Scientist: The target is an anti-sigma factor, possibly a single domain of it: MAVKKRPFNMSETEFDLYAAKHLVWKAENAKKRGIEFSLTHTGMKNLLGAKRCYYTGIPLTKSTGKEAELQLSDFTIDRIDGSKGYVKGNVVACCHAANQMKGQLESLGVVGLKAGRAIFDKAIKRIEGNK

The starting design is a 66-residue minibinder: MSNNEELEYLLIAVEAVVAVFKYAKKKGKPITEEILDKILELTFERLGKSKEEIVEEVAEELKEIL

Backbone model:
Amino acid sequence: MAVKKRPFNMSETEFDLYAAKHLVWKAENAKKRGIEFSLTHTGMKNLLGAKRCYYTGIPLTKSTGKEAELQLSDFTIDRIDGSKGYVKGNVVACCHAANQMKGQLESLGVVGLKAGRAIFDKAIKRIEGNK
Amino acid sequence: MSNNEELEYLLIAVEAVVAVFKYAKKKGKPITEEILDKILELTFERLGKSKEEIVEEVAEELKEIL
């Protein structure tokens, strides 16, 4: 069992409530969309405690405030396989940009995912070379 | 380049790839590794323009070789 990590400057009780609120909201959204949902409170806390995007490795941020602009690095919850629900083994924390990129590439099928892998590899080389 | 700039670069490149892929599929042409590399090059050269402008310009440039 991994040690639980609290994002942001929250007490343990505040984080538990925050995670519970987020869990309910996500479950209600999933029900509205007809998506299977079986995430637990512990599962949600683990996702919210993630420090980096599952796909890109970039540090995750959290926008605050109502109607705050969504940053590309902001935390989101992604379904690895979009044809499955929010179920164990299919849910990761990722950045907003990766979530969008994955969705667009997946719309092209497996070939789109292969193209995405190649473009990320090349992009990493260019970015690291610029630094 | 900041993390947000790197992410925006990647997102724009992905959108350009998607646009070119849809065009190439209509013409029955494959997207090669060279095309993907060119998409990144063209996108990177145009950072500073709007996302929409970059995607349109990159896709248009690549239509000539597809």
């Amino acid at each position: 069992m991994a040690v639980k990590k609290r994002p942001f400057n929250m007490s343990e009780t505040e984080f538990d409530l925050y995670a519970a609120k987020h869990l309910v909201w996500k479950a209600e959204n999933a029900k509205k969309r007809g998506i299977e949902f079986s995430l637990t409170h512990t599962g949600m806390k683990n996702l919210l405690g993630a420090k980096r995007c599952y796909y890109t490795g970039i540090p995750l941020t959290k926008s605050t405030g109502k109607e705050a602009e969504l940053q590309l690095s902001d935390f989101t919850i992604d379904r690895i396989d979009g044809s499955k629900g929010y179920v164990k083994g299919n849910v990761v924390a990722c950045c907003h940009a990766a979530n969008q990129m994955k969705g667009q590439l997946e719309s092209l099928g497996v070939v789109g995912l292969k193209a995405g892998r190649a473009i990320f590899d090349k992009a990493i080389k260019r970015i690291e070379g610029n630094k | 380049m900041s993390n947000n700039e790197e992410l925006e670069y990647l997102l724009i490149a992905v959108e350009a790839v998607v646009a070119v892929f849809k065009y190439a599929k209509k013409k029955g042409k494959p997207i090669t590794e060279e095309i993907l590399d060119k998409i990144l090059e063209l996108t990177f050269e145009r950072l500073g323009k709007s996302k929409e402008e970059i995607v349109e310009e990159v896709a248009e440039e690549l239509k000539e070789i597809l």

Where does it sit?

Colleague: Its first two helices lie against a mostly helical surface, where the target's nonpolar Met101, Leu105, Leu108, Val111, Ile119 and Ile127 are accompanied by Lys122 and Arg126. Target loops add Ile58 and Leu72. All structures and binding effects here are computed, not measured.

Scientist: With the starting design as the parent sequence, what does Phe44Ile in helix 2 do?

Colleague: Predicted affinity stays about level. The phenylalanine rests against the target's Asn130, while the smaller isoleucine finds no lasting partner, so that contact seems to add little. The mutation is not kept.

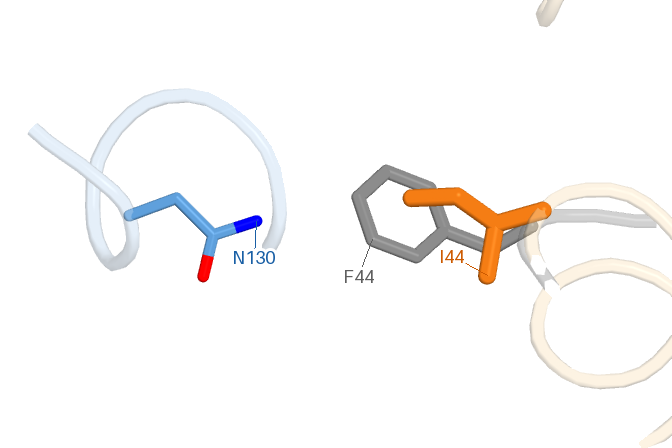
Phe44Ile near target Asn130, with the old side chain gray, the new one orange and target residues blue. These views use one predicted model apiece and draw its polar contacts as dashes; the description keeps to bonds found in a majority of the models.

Scientist: And Asn3Ser + Leu40Phe + Phe44Tyr?

Colleague: Predicted affinity decreases. In the parent sequence, Asn3 touches the target's Ile58, and Leu40 nestles among its Ile119, Lys122, Ala123 and Arg126. A rigid ring may crowd that space, but the mutant has no reliable modelled placement, and the three effects cannot be separated.

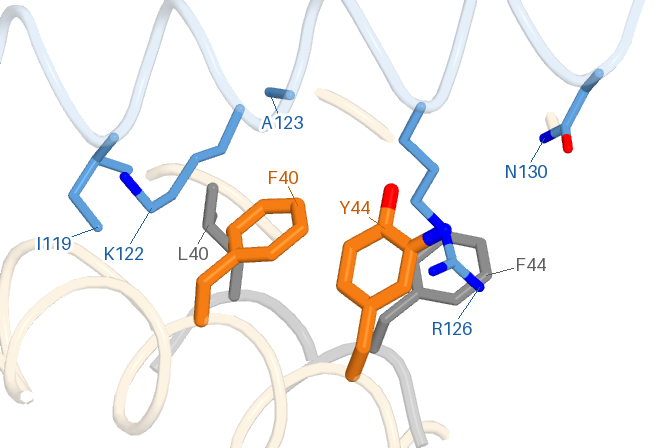
Leu40Phe and Phe44Tyr with target Ile119, Lys122, Ala123, Arg126 and Asn130.

Scientist: What about Leu11His + Val18Lys, in helix 1?

Colleague: The pair lowers predicted affinity. Leu11 covers the target's Met101, and Val18 meets its Gln104 and Leu108. Polar or charged replacements probably suit this largely greasy surface poorly, though their positions are uncertain and either could be responsible.

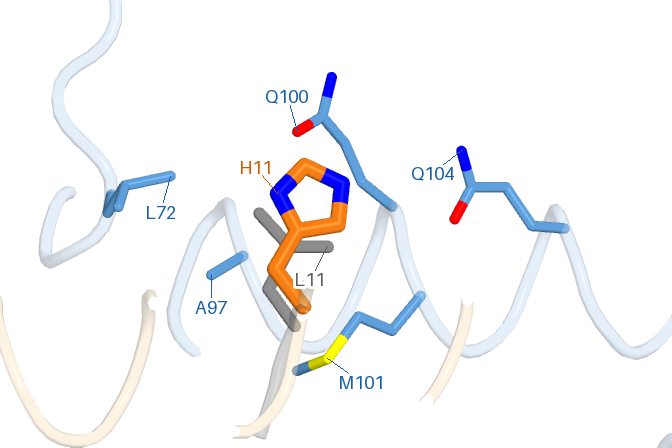
Leu11His with target Leu72, Ala97, Gln100, Met101 and Gln104.

Scientist: How does Val14Asp fare, midway along that helix?

Colleague: Predicted affinity falls. Val14 sits against the target's Met101, Leu105 and Phe120. No clear binding arrangement emerges for the mutant, but burying a carboxylate among those nonpolar residues would likely cost it water without supplying a compensating charge.

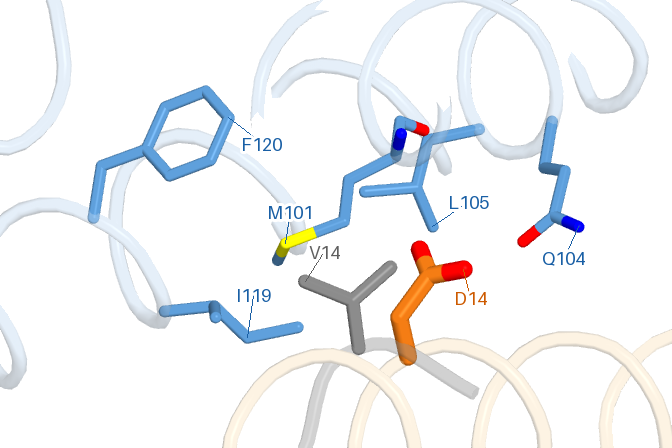
Val14Asp with target Met101, Leu105 and Phe120.

Scientist: What happens with Met1Gln + Lys22Asn + Glu33Trp?

Colleague: There is a decrease in predicted affinity. Met1 has no regular partner, Lys22 grazes the target's Leu108, and Glu33 in helix 2 forms a salt bridge with its Lys122. Tryptophan removes that charge and adds bulk, but with three mutations and an uncertain complex, the cause stays open.

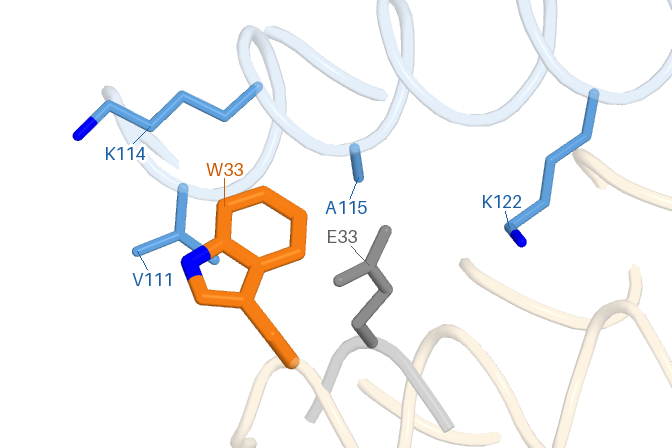
Glu33Trp with target Val111, Lys114, Ala115 and Lys122.

Scientist: And Val14Gln + Phe44Ile?

Colleague: Predicted affinity decreases sharply. Phe44Ile alone makes little difference, which points to Val14Gln. The mutant cannot be placed with confidence, but a long polar amide plausibly fits badly against the target's Met101 and Leu105, even without a charge.

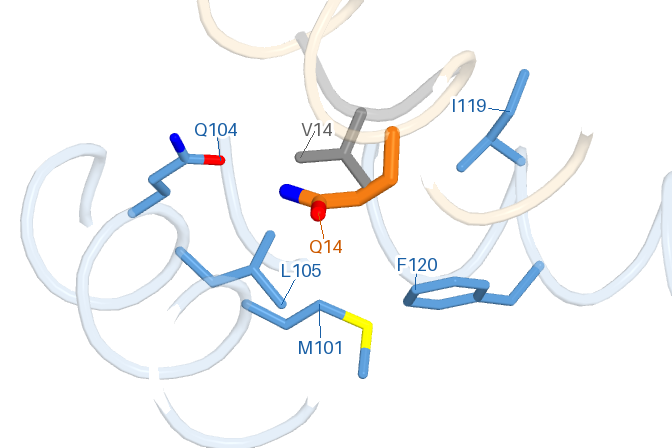
Val14Gln with target Met101, Gln104, Leu105 and Phe120.

Scientist: What does Val14Leu do?

Colleague: It brings a large drop in predicted affinity, with no dependable pose. Leucine is nonpolar too, so hydrophobicity is not enough. I infer that the space beside the target's Met101, Leu105 and Phe120 accommodates valine's compact shape but not a longer branch.

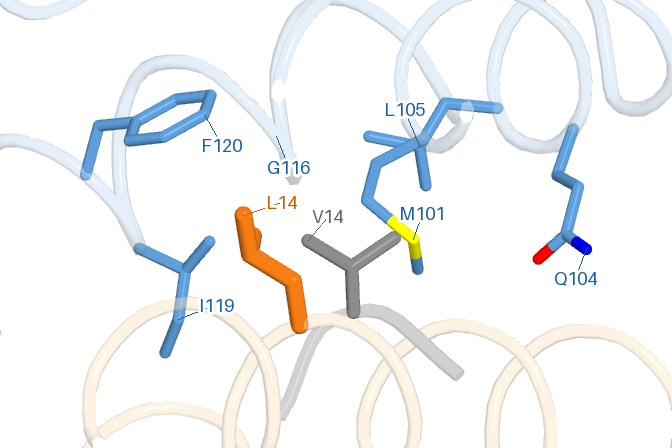
Val14Leu with target Met101, Leu105, Gly116 and Phe120.

Scientist: How about Val14Ser + Val18Ala + Leu40Lys?

Colleague: Predicted affinity falls steeply. Shrinking both valines removes carbon that covers the target's Leu105 and Leu108, while lysine could bring positive charge near its Lys122 and Arg126. Any of these may hurt, and the new contacts are unresolved.

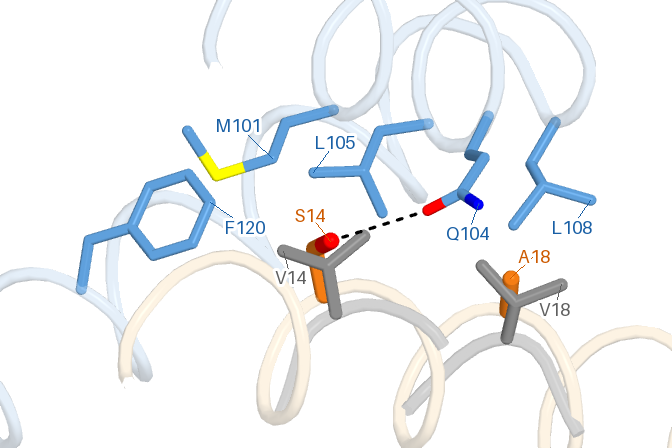
Val14Ser and Val18Ala with target Met101, Gln104, Leu105, Leu108 and Phe120.

Scientist: And Glu8Gln + Leu10Asp + Leu40Met?

Colleague: This mutant has lower predicted affinity and no trustworthy placement. In the parent sequence, Glu8 leans on the target's Leu72, and Leu10 on its Met101 and Phe120. Aspartate against that nonpolar pair is the chemical suspect, although the two milder mutations could contribute.

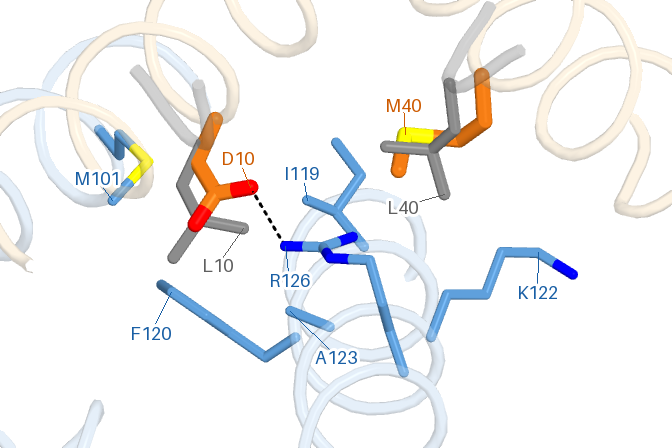
Leu40Met and Leu10Asp with target Met101, Ile119, Phe120 and Lys122.

Scientist: What about Asn3Glu, at the start of helix 1?

Colleague: Predicted affinity is essentially unchanged. Glutamate meets the target's Ile58 as asparagine does. Elsewhere, packing is gained against the target's Leu105, Val111 and Ile119, while some contacts with its Gln104 and Lys122 are lost. These may offset each other, and the parent sequence stays.

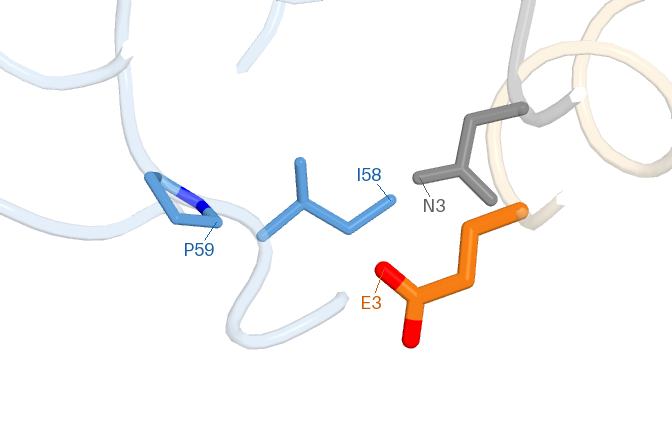
Asn3Glu with target Ile58 and Pro59.

Scientist: And Leu7Val, one turn along?

Colleague: That decreases predicted affinity. Leu7 reaches the target's Ile58, Leu72 and Ala97, linking loops and helix. Valine is shorter and less favorable in a helix, so it may fail to span them, though the mutant's geometry is uncertain.

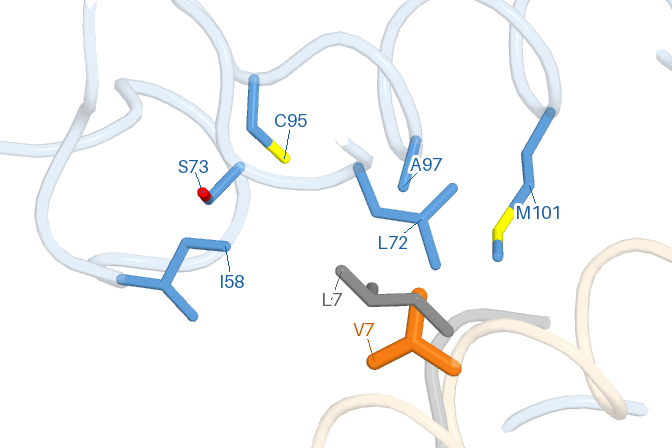
Leu7Val with target Ile58, Leu72, Ser73 and Ala97.

Scientist: What comes of Glu6Leu + Glu33Ser?

Colleague: Predicted affinity increases, and this becomes the parent sequence. Leu6 keeps the contact with the target's Ile127 but gives up a salt bridge to its Lys131. Ser33 only brushes the target's Lys122, losing another bridge. Exposed salt bridges often contribute little, and leucine may be a better partner for Ile127, but neither mutation is isolated. Nearby, Leu11 takes over from Glu8 against the target's Leu72.

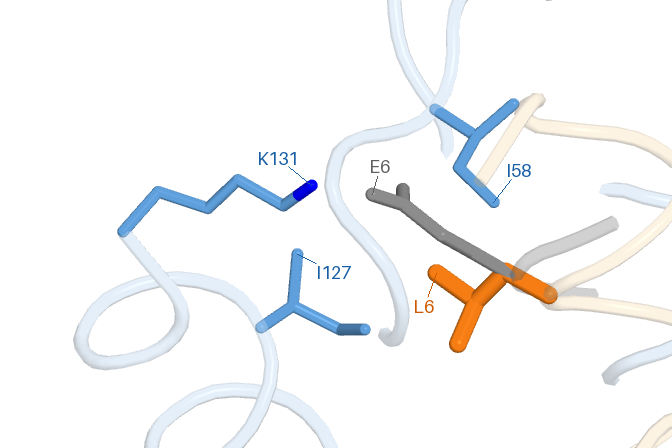
Glu6Leu with target Ile58, Ile127 and Lys131.

Scientist: On that parent sequence, what does Asn4Tyr + Val14Leu do?

Colleague: Predicted affinity drops greatly, leaving no clear pose. Asn4 only skims the target's Leu72 and Ser73, whereas Val14 lies among its Met101, Gln104 and Leu105. Given the earlier Val14Leu result, crowding there is the likelier cause, without excluding the tyrosine.

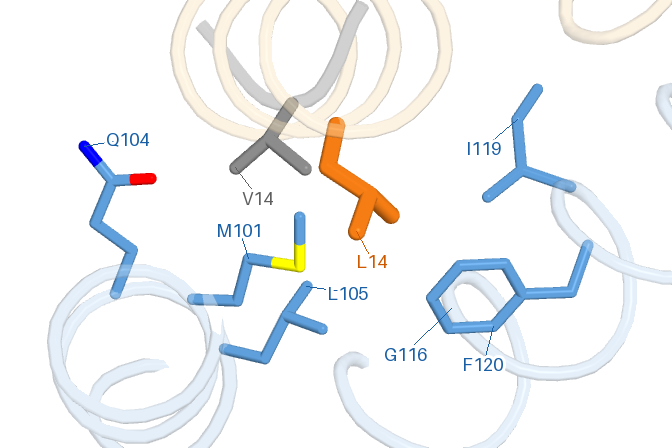
Val14Leu with target Met101, Gln104, Leu105 and Ile119.

Scientist: And Asn3Glu + Leu6Glu + Val17Ile?

Colleague: The decrease in predicted affinity is large. Leu6Glu returns a charge beside the target's Ile127, and Val17Ile enlarges a side chain already touching its Leu105 and Ile119. Asn3Glu is tolerated in the starting design, so I suspect the other two, but there is no reliable structure to settle it.

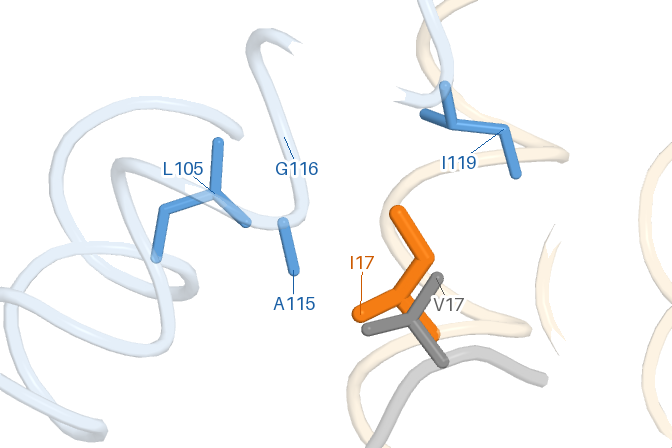
Val17Ile with target Leu105, Ala115, Gly116 and Ile119.

Scientist: How does Tyr9Leu + Phe21His + Ala59Leu fare?

Colleague: Predicted affinity rises, and all three are carried forward. His21, late in helix 1, lays its more polar ring against the target's Leu108 and Val111, the same partners phenylalanine has. Position 9 and position 59, in helix 3, have no persistent target contact before or after. Glu8 regains the target's Leu72, but the contacts do not really explain the gain.

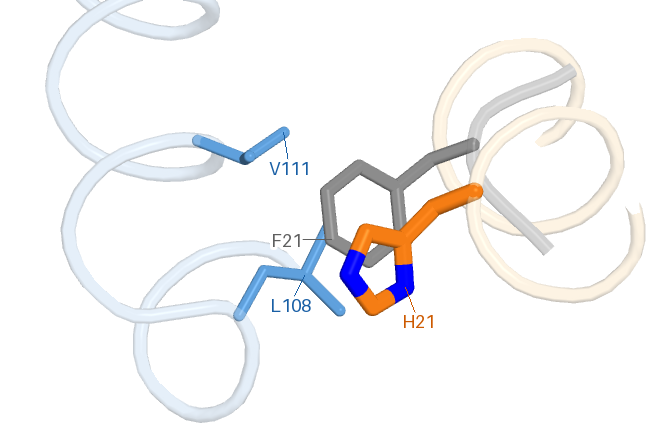
Phe21His with target Leu108 and Val111.

Scientist: What about Phe44Asp?

Colleague: It cuts predicted affinity severely. Phe44 now rests on the target's Lys122, and aspartate loses that contact despite its opposite charge. Contacts from Glu8, Ile31 and Leu36 to the target's Leu72, Val111 and Lys114 also disappear. Since isoleucine is tolerated in the starting design without a target contact, aspartate may be disturbing the binder's own helix or packing.

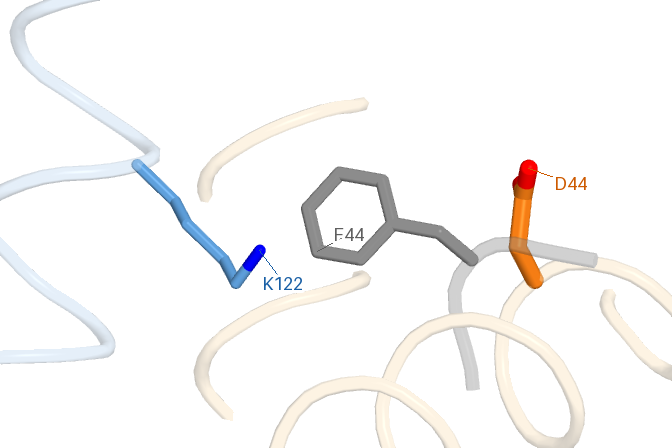
Phe44Asp with target Lys122.

Scientist: And Glu8Val, in helix 1?

Colleague: Predicted affinity increases, so valine joins the parent sequence. It touches the target's Leu72 more lightly than glutamate does, and Leu7 loses contact with the target's Cys95, so added packing is not the explanation. Removing a charge beside a nonpolar loop residue might help.

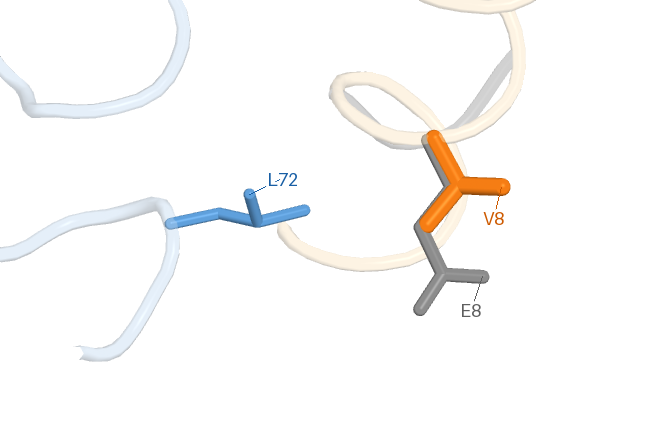
Glu8Val with target Leu72.

Scientist: What does Asn4Gln do?

Colleague: Predicted affinity hardly moves, and Asn4 stays. Both amides just graze the target's Leu72, so an extra methylene at this edge seems unimportant.

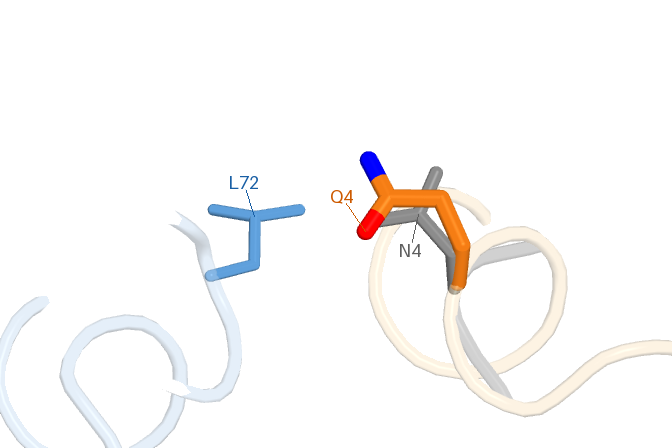
Asn4Gln with target Leu72.

Scientist: And Met1Trp, at the amino terminus?

Colleague: Predicted affinity decreases steeply. Methionine has only a glancing contact with the target's Arg126. Tryptophan settles on its Ile127, while Leu6 loses both Arg126 and Ile127. Leu10 trades the target's Ile119 for Phe120, which Val14 also picks up. The large ring may displace Leu6 and shift helix 1, at a cost the new contacts do not repay.

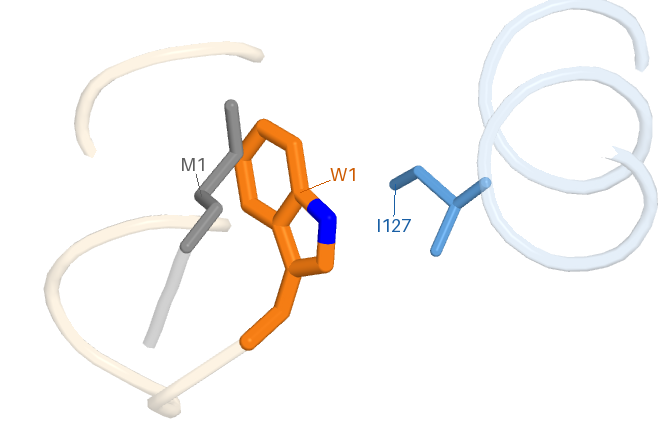
Met1Trp with target Ile127, the old binder overlaid on the new pose.

Scientist: Which design comes out best overall?

Colleague: The one carrying Glu6Leu + Glu8Val + Tyr9Leu + Phe21His + Glu33Ser + Ala59Leu. Its predicted affinity is far above the starting design's, and its interface is modelled with confidence. Its sequence is: MSNNELLVLLLIAVEAVVAVHKYAKKKGKPITSEILDKILELTFERLGKSKEEIVEEVLEELKEIL

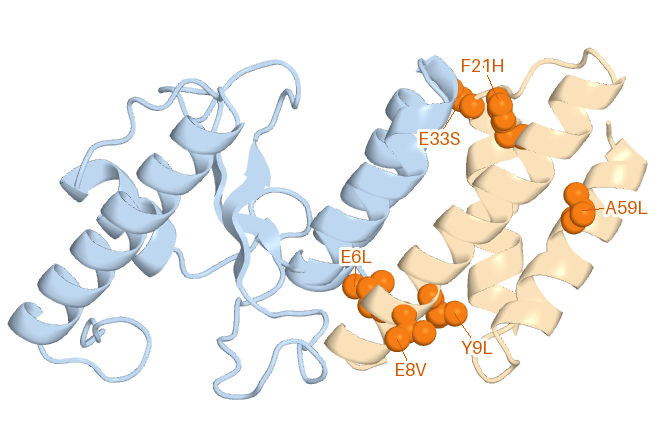
The final complex, with the target pale blue, the binder pale orange and side chains that differ from the start as orange spheres.

Scientist: So what does this target want from a binder?

Colleague: The predictions favor a closely fitted nonpolar face on helix 1. Leu6 covers the target's Arg126 and Ile127, Leu7 spans its Ile58, Leu72 and Ala97, and Leu10 and Leu11 share its Met101. Position 14 favors valine over both aspartate and leucine, and Val17 meets the target's Ala115. A histidine ring at 21 serves against the target's Leu108 and Val111, and valine is preferred to glutamate at 8.

Beyond that helix, Ile31, Leu36, Leu40 and Phe44 supply nonpolar cover from the target's Val111 to Lys122. The salt bridges from positions 6 and 33 appear dispensable. The predictions argue against putting charge in the central nonpolar face, shortening Leu7, enlarging Val14, and placing aspartate at 44 or tryptophan at 1.